The target is an addiction module antitoxin from Gammaproteobacteria, possibly just one domain of it.

Target sequence: MKSVPFKTSDHLKTRKDIVAYLNAALEDGEPAVLLEALRNVAQAKGGIAALAKTAGVSRESLYRTLSRRGNPKIDTVMALLRAMGLKLSIDQRKAA

Starting nanobody, numbered sequentially along the chain: EVQLVESGGGLVQAGGSLRLSCVASGITIRYSFMAWYRQPPGNERDWVATIHFSFTKYADSVKGRFTVSRDNAKNTLYLQMNSLEPEDTATYYCWDDRRKIWGQGTLVTVSS

This is the structural model for those sequences.
């Protein structure tokens, strides 16, 4: 039996949790945070390789794109979200 | 080198409140999924709460009573526990999912 009592992915199984998590990353405002969040969701949903196949991009390109220093094009982000069964929506930021 | 140290446990009456702290060293908690677990006497370790960025999730048994938070400047994770019940008696542990490490635990005893 594995010594770890749970995996991070156990909290990113439902669509509601994934949406809440990605929105929390977007509220942070730092692009690197969003890329980290996308990596974590990809790991939870079968890994980066599976996501790359569904999105129609190379595995190496996706690893690089989701790195801390990545700067994906908007069509890449849209393709990744579509592959995850998600879409972007626009909402007003709350005042500090 | 890498260490999590919990504190703030103690004896409290039912209905009371406590705030637990987990100070991290050797890692930066800002980027980690962190969690609180608890182990009641003679039982398995149970999940309590999870935090990453502003994303939080709670076990049903503590929703509305417990709040997980963190202070990135102090590299510290918190668990605010309100409306404590005797069933909350346990050793509380923080967990860092990035490095797969536990703290040493802090004992909370809730008396009626």
């Amino acid at each position: 039996m594995k010594s770890v009592p749970f995996k991070t992915s156990d909290h990113l199984k439902t669509r509601k949790d994934i949406v809440a998590y990605l929105n929390a990353a977007l509220e942070d405002g730092e692009p690197a945070v969003l890329l980290e969040a996308l990596r974590n969701v990809a790991q939870a949903k079968g890994g980066i390789a599976a996501l790359a196949k569904t999105a129609g991009v190379s595995r190496e390109s996706l690893y690089r794109t989701l790195s801390r220093r990545g700067n994906p094009k908007i069509d890449t982000v849209m393709a990744l979200l579509r592959a995850m069964g998600l879409k972007l929506s626009i909402d007003q930021r709350k005042a500090a | 080198e890498v260490q999590l140290v919990e504190s703030g446990g103690g004896l409290v009456q039912a209905g009371g409140s406590l705030r637990l702290s987990c100070v991290a060293s050797g890692i930066t908690i800002r980027y980690s999924f962190m969690a609180w677990y608890r182990q009641p006497p003679g039982n398995e370790r149970d999940w309590v709460a999870t935090i990453h960025f502003s994303f939080t999730k709670y076990a049903d048994s503590v929703k509305g009573r417990f709040t997980v938070s963190r202070d990135n400047a102090k590299n510290t994770l918190y668990l605010q526990m309100n409306s404590l019940e005797p069933e909350d008696t346990a050793t509380y542990y923080c967990w860092d999912d990035r490095r797969k490490i536990w703290g040493q635990g802090t004992l909370v005893t809730v008396s009626s």

Nothing here is measured in a lab; every structure and outcome comes from computer prediction.

Q: How does F33L, in the binder's CDR1, rate as a change to predicted binding?

A: Neutral, most likely, so the starting design remains the current lead. F33 rests against the target's T8, L12 and Y21, while the smaller leucine keeps only T8. Elsewhere, the binder's A35 and W95 lose contact with target F6, but its W47 picks up that ring and its Y37 gains a hydrogen bond to the F6 backbone. The gains may offset the losses.

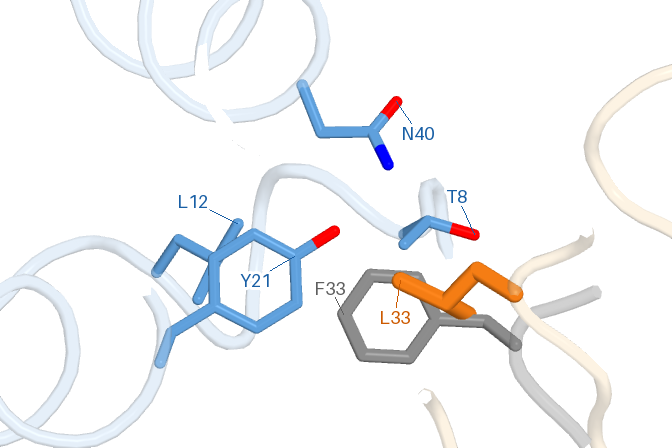
F33L near target T8, L12, Y21 and N40, with the old side chain in gray, the new one in orange and target residues in blue. These views use one predicted model apiece and draw its polar contacts as dashes; the text goes by what most predictions agree on, which may be fewer bonds.

Q: Only variants predicted to improve binding are worth the budget. Does F55D/D97V qualify?

A: It doesn't; predicted binding goes down. In CDR2, F55 lies against the target's D17, A20 and Y21, and in CDR3, D97 hydrogen-bonds to target T8. The variant has no reliable pose. Aspartate would put a negative charge beside D17, and valine's side chain cannot hydrogen-bond, but this step cannot separate the two effects.

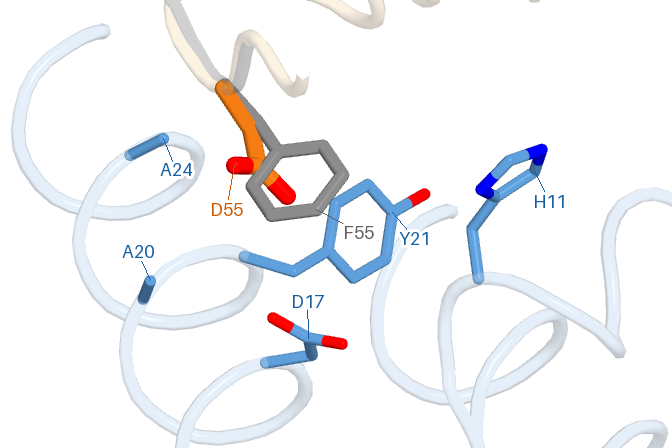
F55D laid onto the earlier design's pose, near target D17, A20 and Y21.

Q: In what direction, if any, would F55V move predicted binding to the target?

A: Downward. Valine is nonpolar, like phenylalanine, yet the model cannot place this variant with confidence. A short, branched side chain probably fails to cover the helical surface formed by target D17, A20 and Y21.

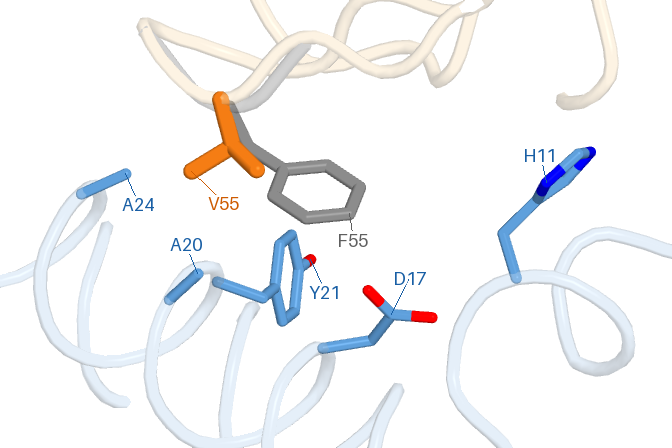
F55V laid onto the earlier design's pose, near target D17, A20 and Y21.

Q: Is the D97S variant expected to bind better than the current lead, worse, or the same?

A: About the same, and it is not kept. The hydrogen bond to target T8 disappears, leaving serine only grazing that residue, and the binder's W95 loses touch with target V4. Neither contact appears essential.

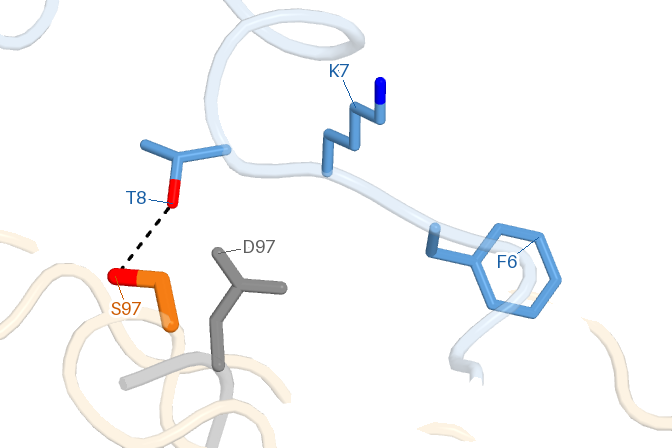
D97S beside target F6, K7 and T8.

Q: How would you rate S54P, in CDR2, for its predicted effect on binding?

A: Harmful, most likely. S54 only brushes target A24, so lost contact hardly explains why the variant has no dependable pose. Proline restricts the backbone and removes an amide hydrogen, which could distort the loop carrying the binder's F53 and F55.

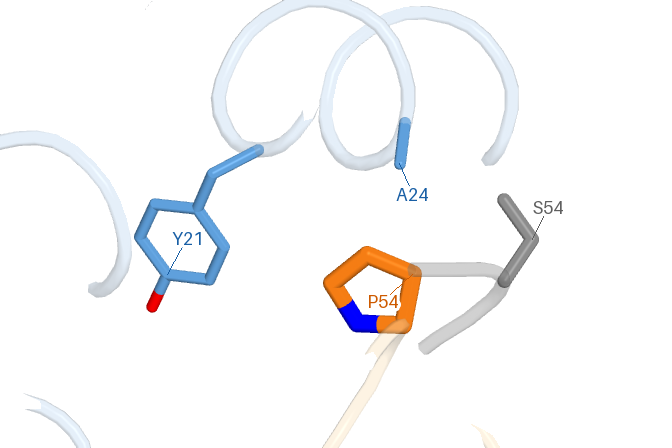
S54P near target Y21 and A24.

Q: If the budget covers only predicted improvements, does F55K make the cut?

A: It doesn't; modelled binding falls. Lysine could in principle pair with the target's D17, but no convincing complex emerges. The binder's K57 already supplies that salt bridge, and a flexible, charged chain is probably a poor substitute for a ring against target A20 and Y21.

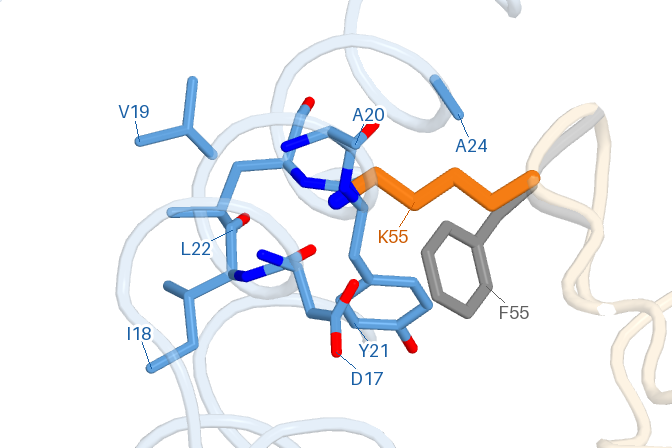
F55K laid onto the earlier design's pose, near target D17, A20 and Y21.

Q: Which way, if at all, would F55I shift computed binding?

A: Downward. Isoleucine offers more nonpolar surface than valine, but again the binder's placement is uncertain. The patch at target D17, A20 and Y21 seems to need the breadth or flatness of phenylalanine as well as its greasiness.

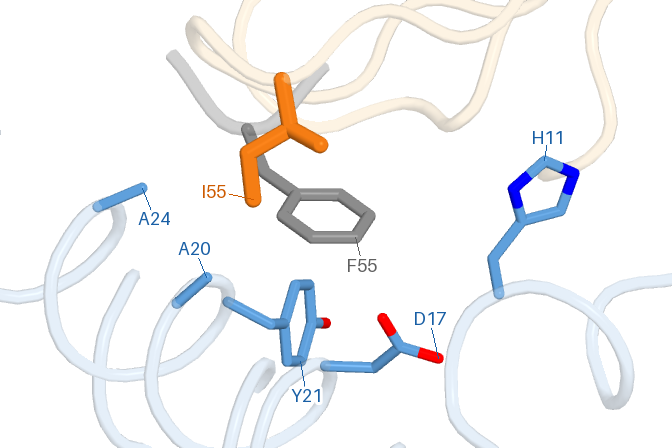
F55I near target D17, A20, Y21 and A24.

Q: Compared with the current lead, is F53Y/D97E predicted to be better, worse, or the same?

A: Better, and it becomes the current lead. In CDR2, F53 sits against the target's Y21, A25 and V33. Tyrosine keeps all three, adds A24 and hydrogen-bonds to target E36 through its hydroxyl. E97 gives up the aspartate's bond to T8 and only skims target F6, K7 and T8.

Among other shifts, the binder's Y37 gains a hydrogen bond to the F6 backbone, and its F33 trades target L12 for H11. The tyrosine is an appealing explanation, since it adds a polar bond while preserving the ring, but neither mutation is tested alone.

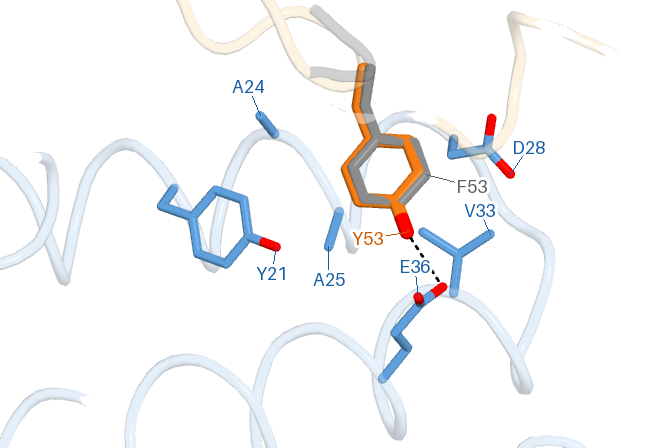
F53Y among target Y21, A24, A25, V33 and E36.

Q: What rating does S54Y earn as a change to modelled binding?

A: Very harmful, most likely. In the current lead, S54 lightly touches the target's A24 and E27. With tyrosine there, no trustworthy pose is found. A large ring may crowd the target helix or disturb the CDR2 loop, so a lightly engaged position does not necessarily have room to spare.

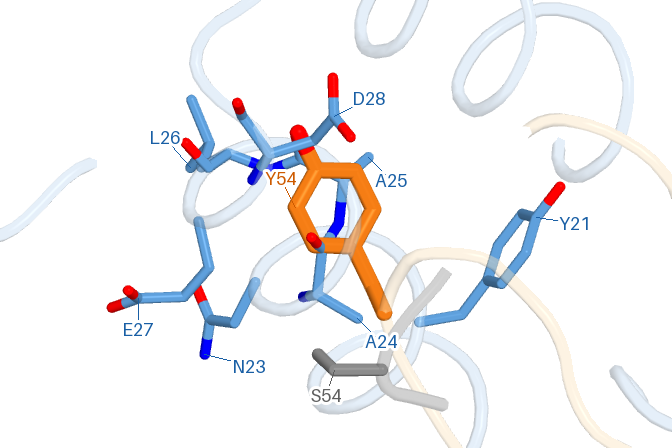
S54Y laid onto the earlier design's pose, near target A24, A25 and E27.

Q: With funds only for expected gains in binding, does F55M qualify?

A: It doesn't; predicted binding drops sharply. F55 now contacts target L12 as well as D17, A20 and Y21. Methionine is nonpolar and close in size, yet gives no reliable pose. Together with the other replacements here, this suggests that the rigid aromatic face matters.

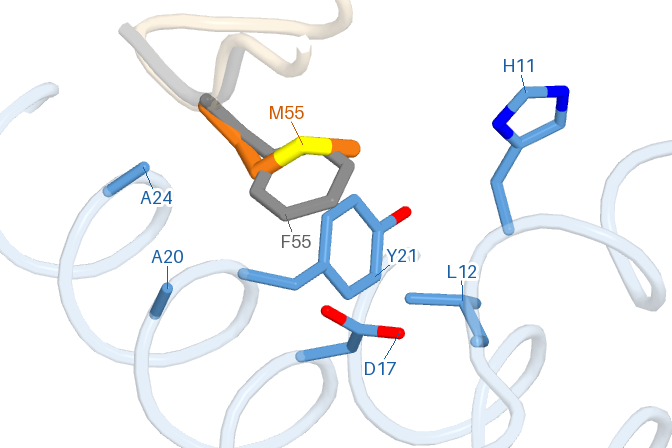
F55M near target L12, D17, A20 and Y21.

Q: In what direction, if any, would S54L/E97W take predicted binding?

A: Steeply downward. Both original residues make only glancing contact, S54 with target A24 and E27, and E97 with target F6, K7 and T8. With both enlarged, the model cannot settle on a complex. Leucine may crowd position 54, as suspected for tyrosine, but the tryptophan could also be responsible.

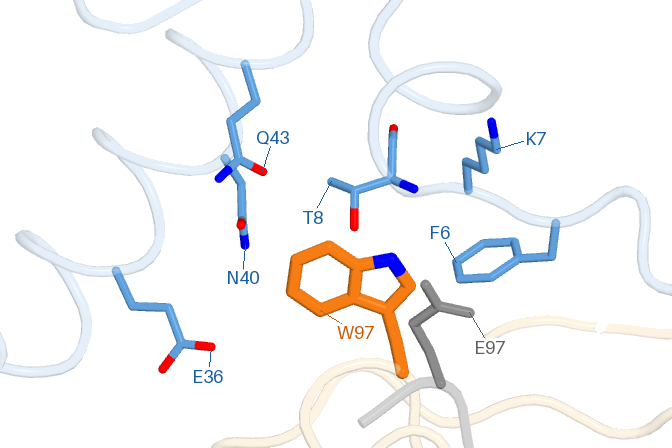
E97W near target F6, K7, T8 and N40.

Q: Is Y53P expected to be better than, worse than, or level with the current lead?

A: Far worse. Y53 spans the target's Y21, A24, A25 and V33 and bonds to E36. Proline has neither the reach nor the hydroxyl for this, and it may also bend the loop. The variant cannot be placed with any assurance.

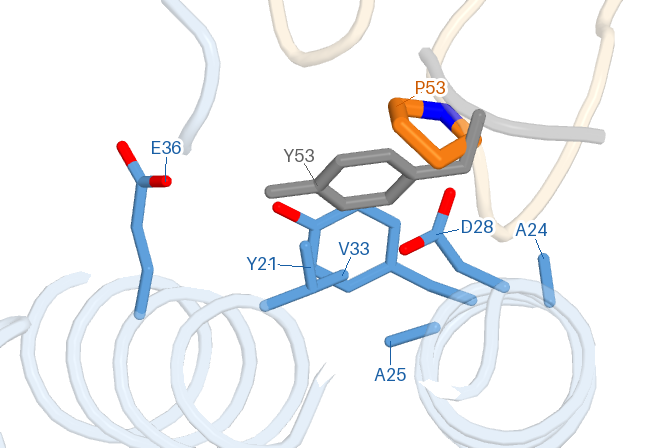
Y53P laid onto the earlier design's pose, near target Y21, A25, V33 and E36.

Q: How does H52Q, in CDR2, rate for predicted binding?

A: Beneficial, most likely, and it joins Y53 and E97 in the current lead. Histidine both touches and hydrogen-bonds to target Y21, and glutamine does the same. The differences lie elsewhere: the binder's Y31 gains target D28 and its F33 gains target K7, while its R30 loses a salt bridge to target E30. The more flexible glutamine may let the loops settle better, though the contacts offer no clear explanation.

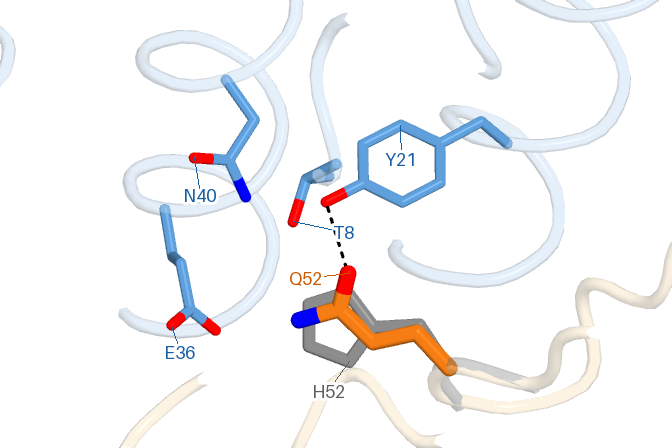
H52Q near target T8, Y21, E36 and N40.

Q: The budget is reserved for variants computed to bind better. Is Y53T one of them?

A: It isn't; predicted binding falls a long way. Threonine just grazes target A24, giving up Y21, A25, V33 and the bond to E36. The pose shifts, and the binder's K57 loses a hydrogen bond to the backbone of target H11. A new bond from binder E97 to target T8 does not make up the difference. A hydroxyl seems of little use here without a ring to fill the space and carry it to E36.

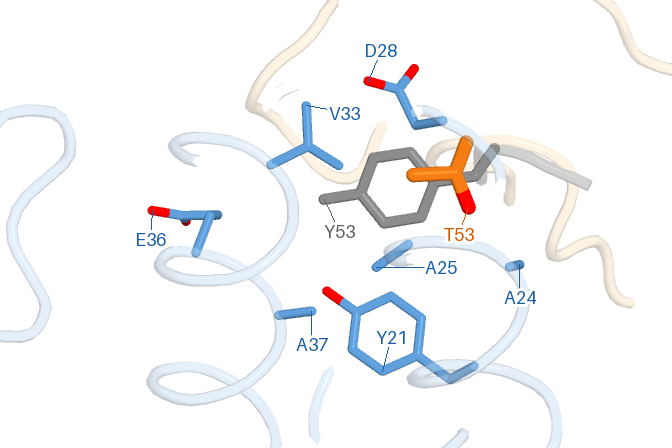
Y53T near target Y21, A24, A25, V33 and E36.

Q: Where, if anywhere, would S54I/F55D move modelled binding?

A: Far downward, with no credible pose. In the current lead, S54 hydrogen-bonds to target E27, which isoleucine's side chain cannot do. Aspartate removes the ring lying on target L12, D17, A20 and Y21 and brings a like charge near D17. Each position has already suffered from single mutations, so either or both could be at fault.

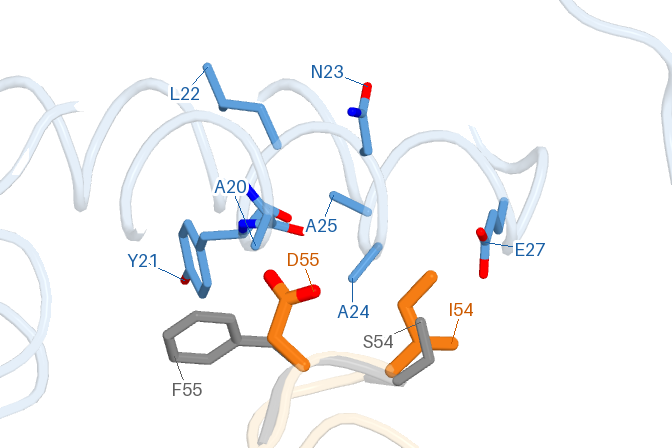
S54I/F55D laid onto the earlier design's pose, near target A20, Y21, A24 and E27.

Q: On the current lead, is F33L predicted to be better, worse, or the same?

A: Better, and it is kept. F33 here contacts the target's K7, T8 and H11. Leucine retains T8 and H11, while the binder's Y31 lets go of target D28. These contacts do not explain the gain. The same mutation is neutral in the starting design, where the ring lies against T8, L12 and Y21, so the intervening mutations may have created a setting that suits a smaller side chain.

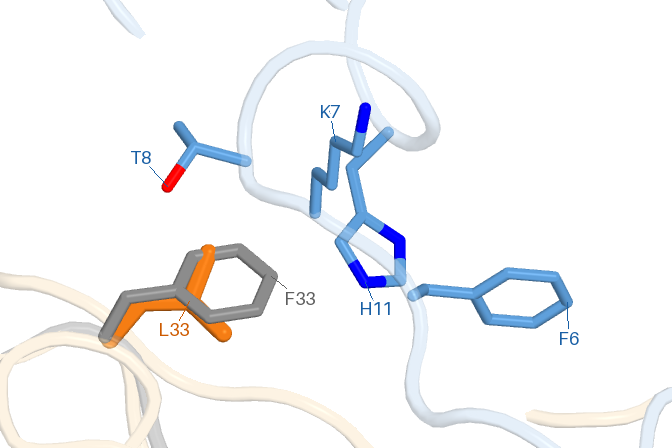
F33L beside target F6, K7, T8 and H11.

The best design overall carries F33L/H52Q/F53Y/D97E. It is predicted to bind far better than the starting design, although its modelled interface is only moderately confident.

Final sequence: EVQLVESGGGLVQAGGSLRLSCVASGITIRYSLMAWYRQPPGNERDWVATIQYSFTKYADSVKGRFTVSRDNAKNTLYLQMNSLEPEDTATYYCWDERRKIWGQGTLVTVSS

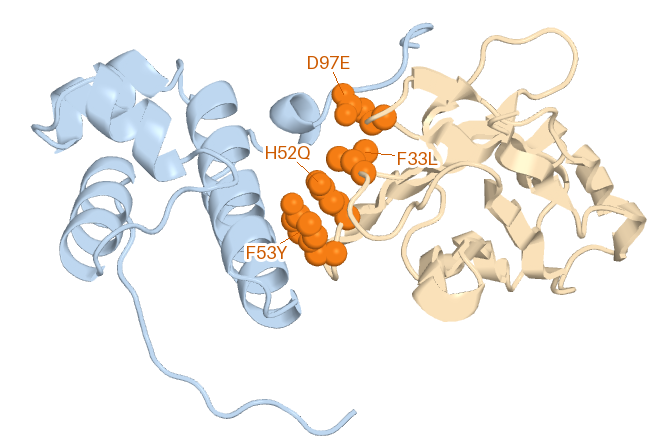
The final complex, with the target in pale blue, the binder in pale orange and the side chains that differ from the start as orange spheres.

For this target, the predictions favor two aromatic side chains in CDR2, flanking target Y21. Phenylalanine at binder position 55 covers the target's D17, A20 and Y21. Tyrosine at 53 lies across Y21, A24, A25 and V33 and reaches E36. Between them, the small serine at 54 fares best of the residues tried. Position 52 suits a polar side chain that bonds to Y21, with glutamine preferred over histidine.

Near the target's N-terminus, leucine at binder position 33 is favored against T8 and H11, but only with the other three mutations present. Position 97 seems more tolerant, doing without its hydrogen bond to T8. The binder's framework residues Y37, W47 and W102, along with W95 in CDR3, cover target P5, F6 and H11, and its K57 pairs with target D17. These residues are never mutated, so their importance is inferred from the structure alone.

The predictions argue against aliphatic or charged replacements at 55, loss of the ring at 53, bulky side chains at 54, and proline at either 53 or 54.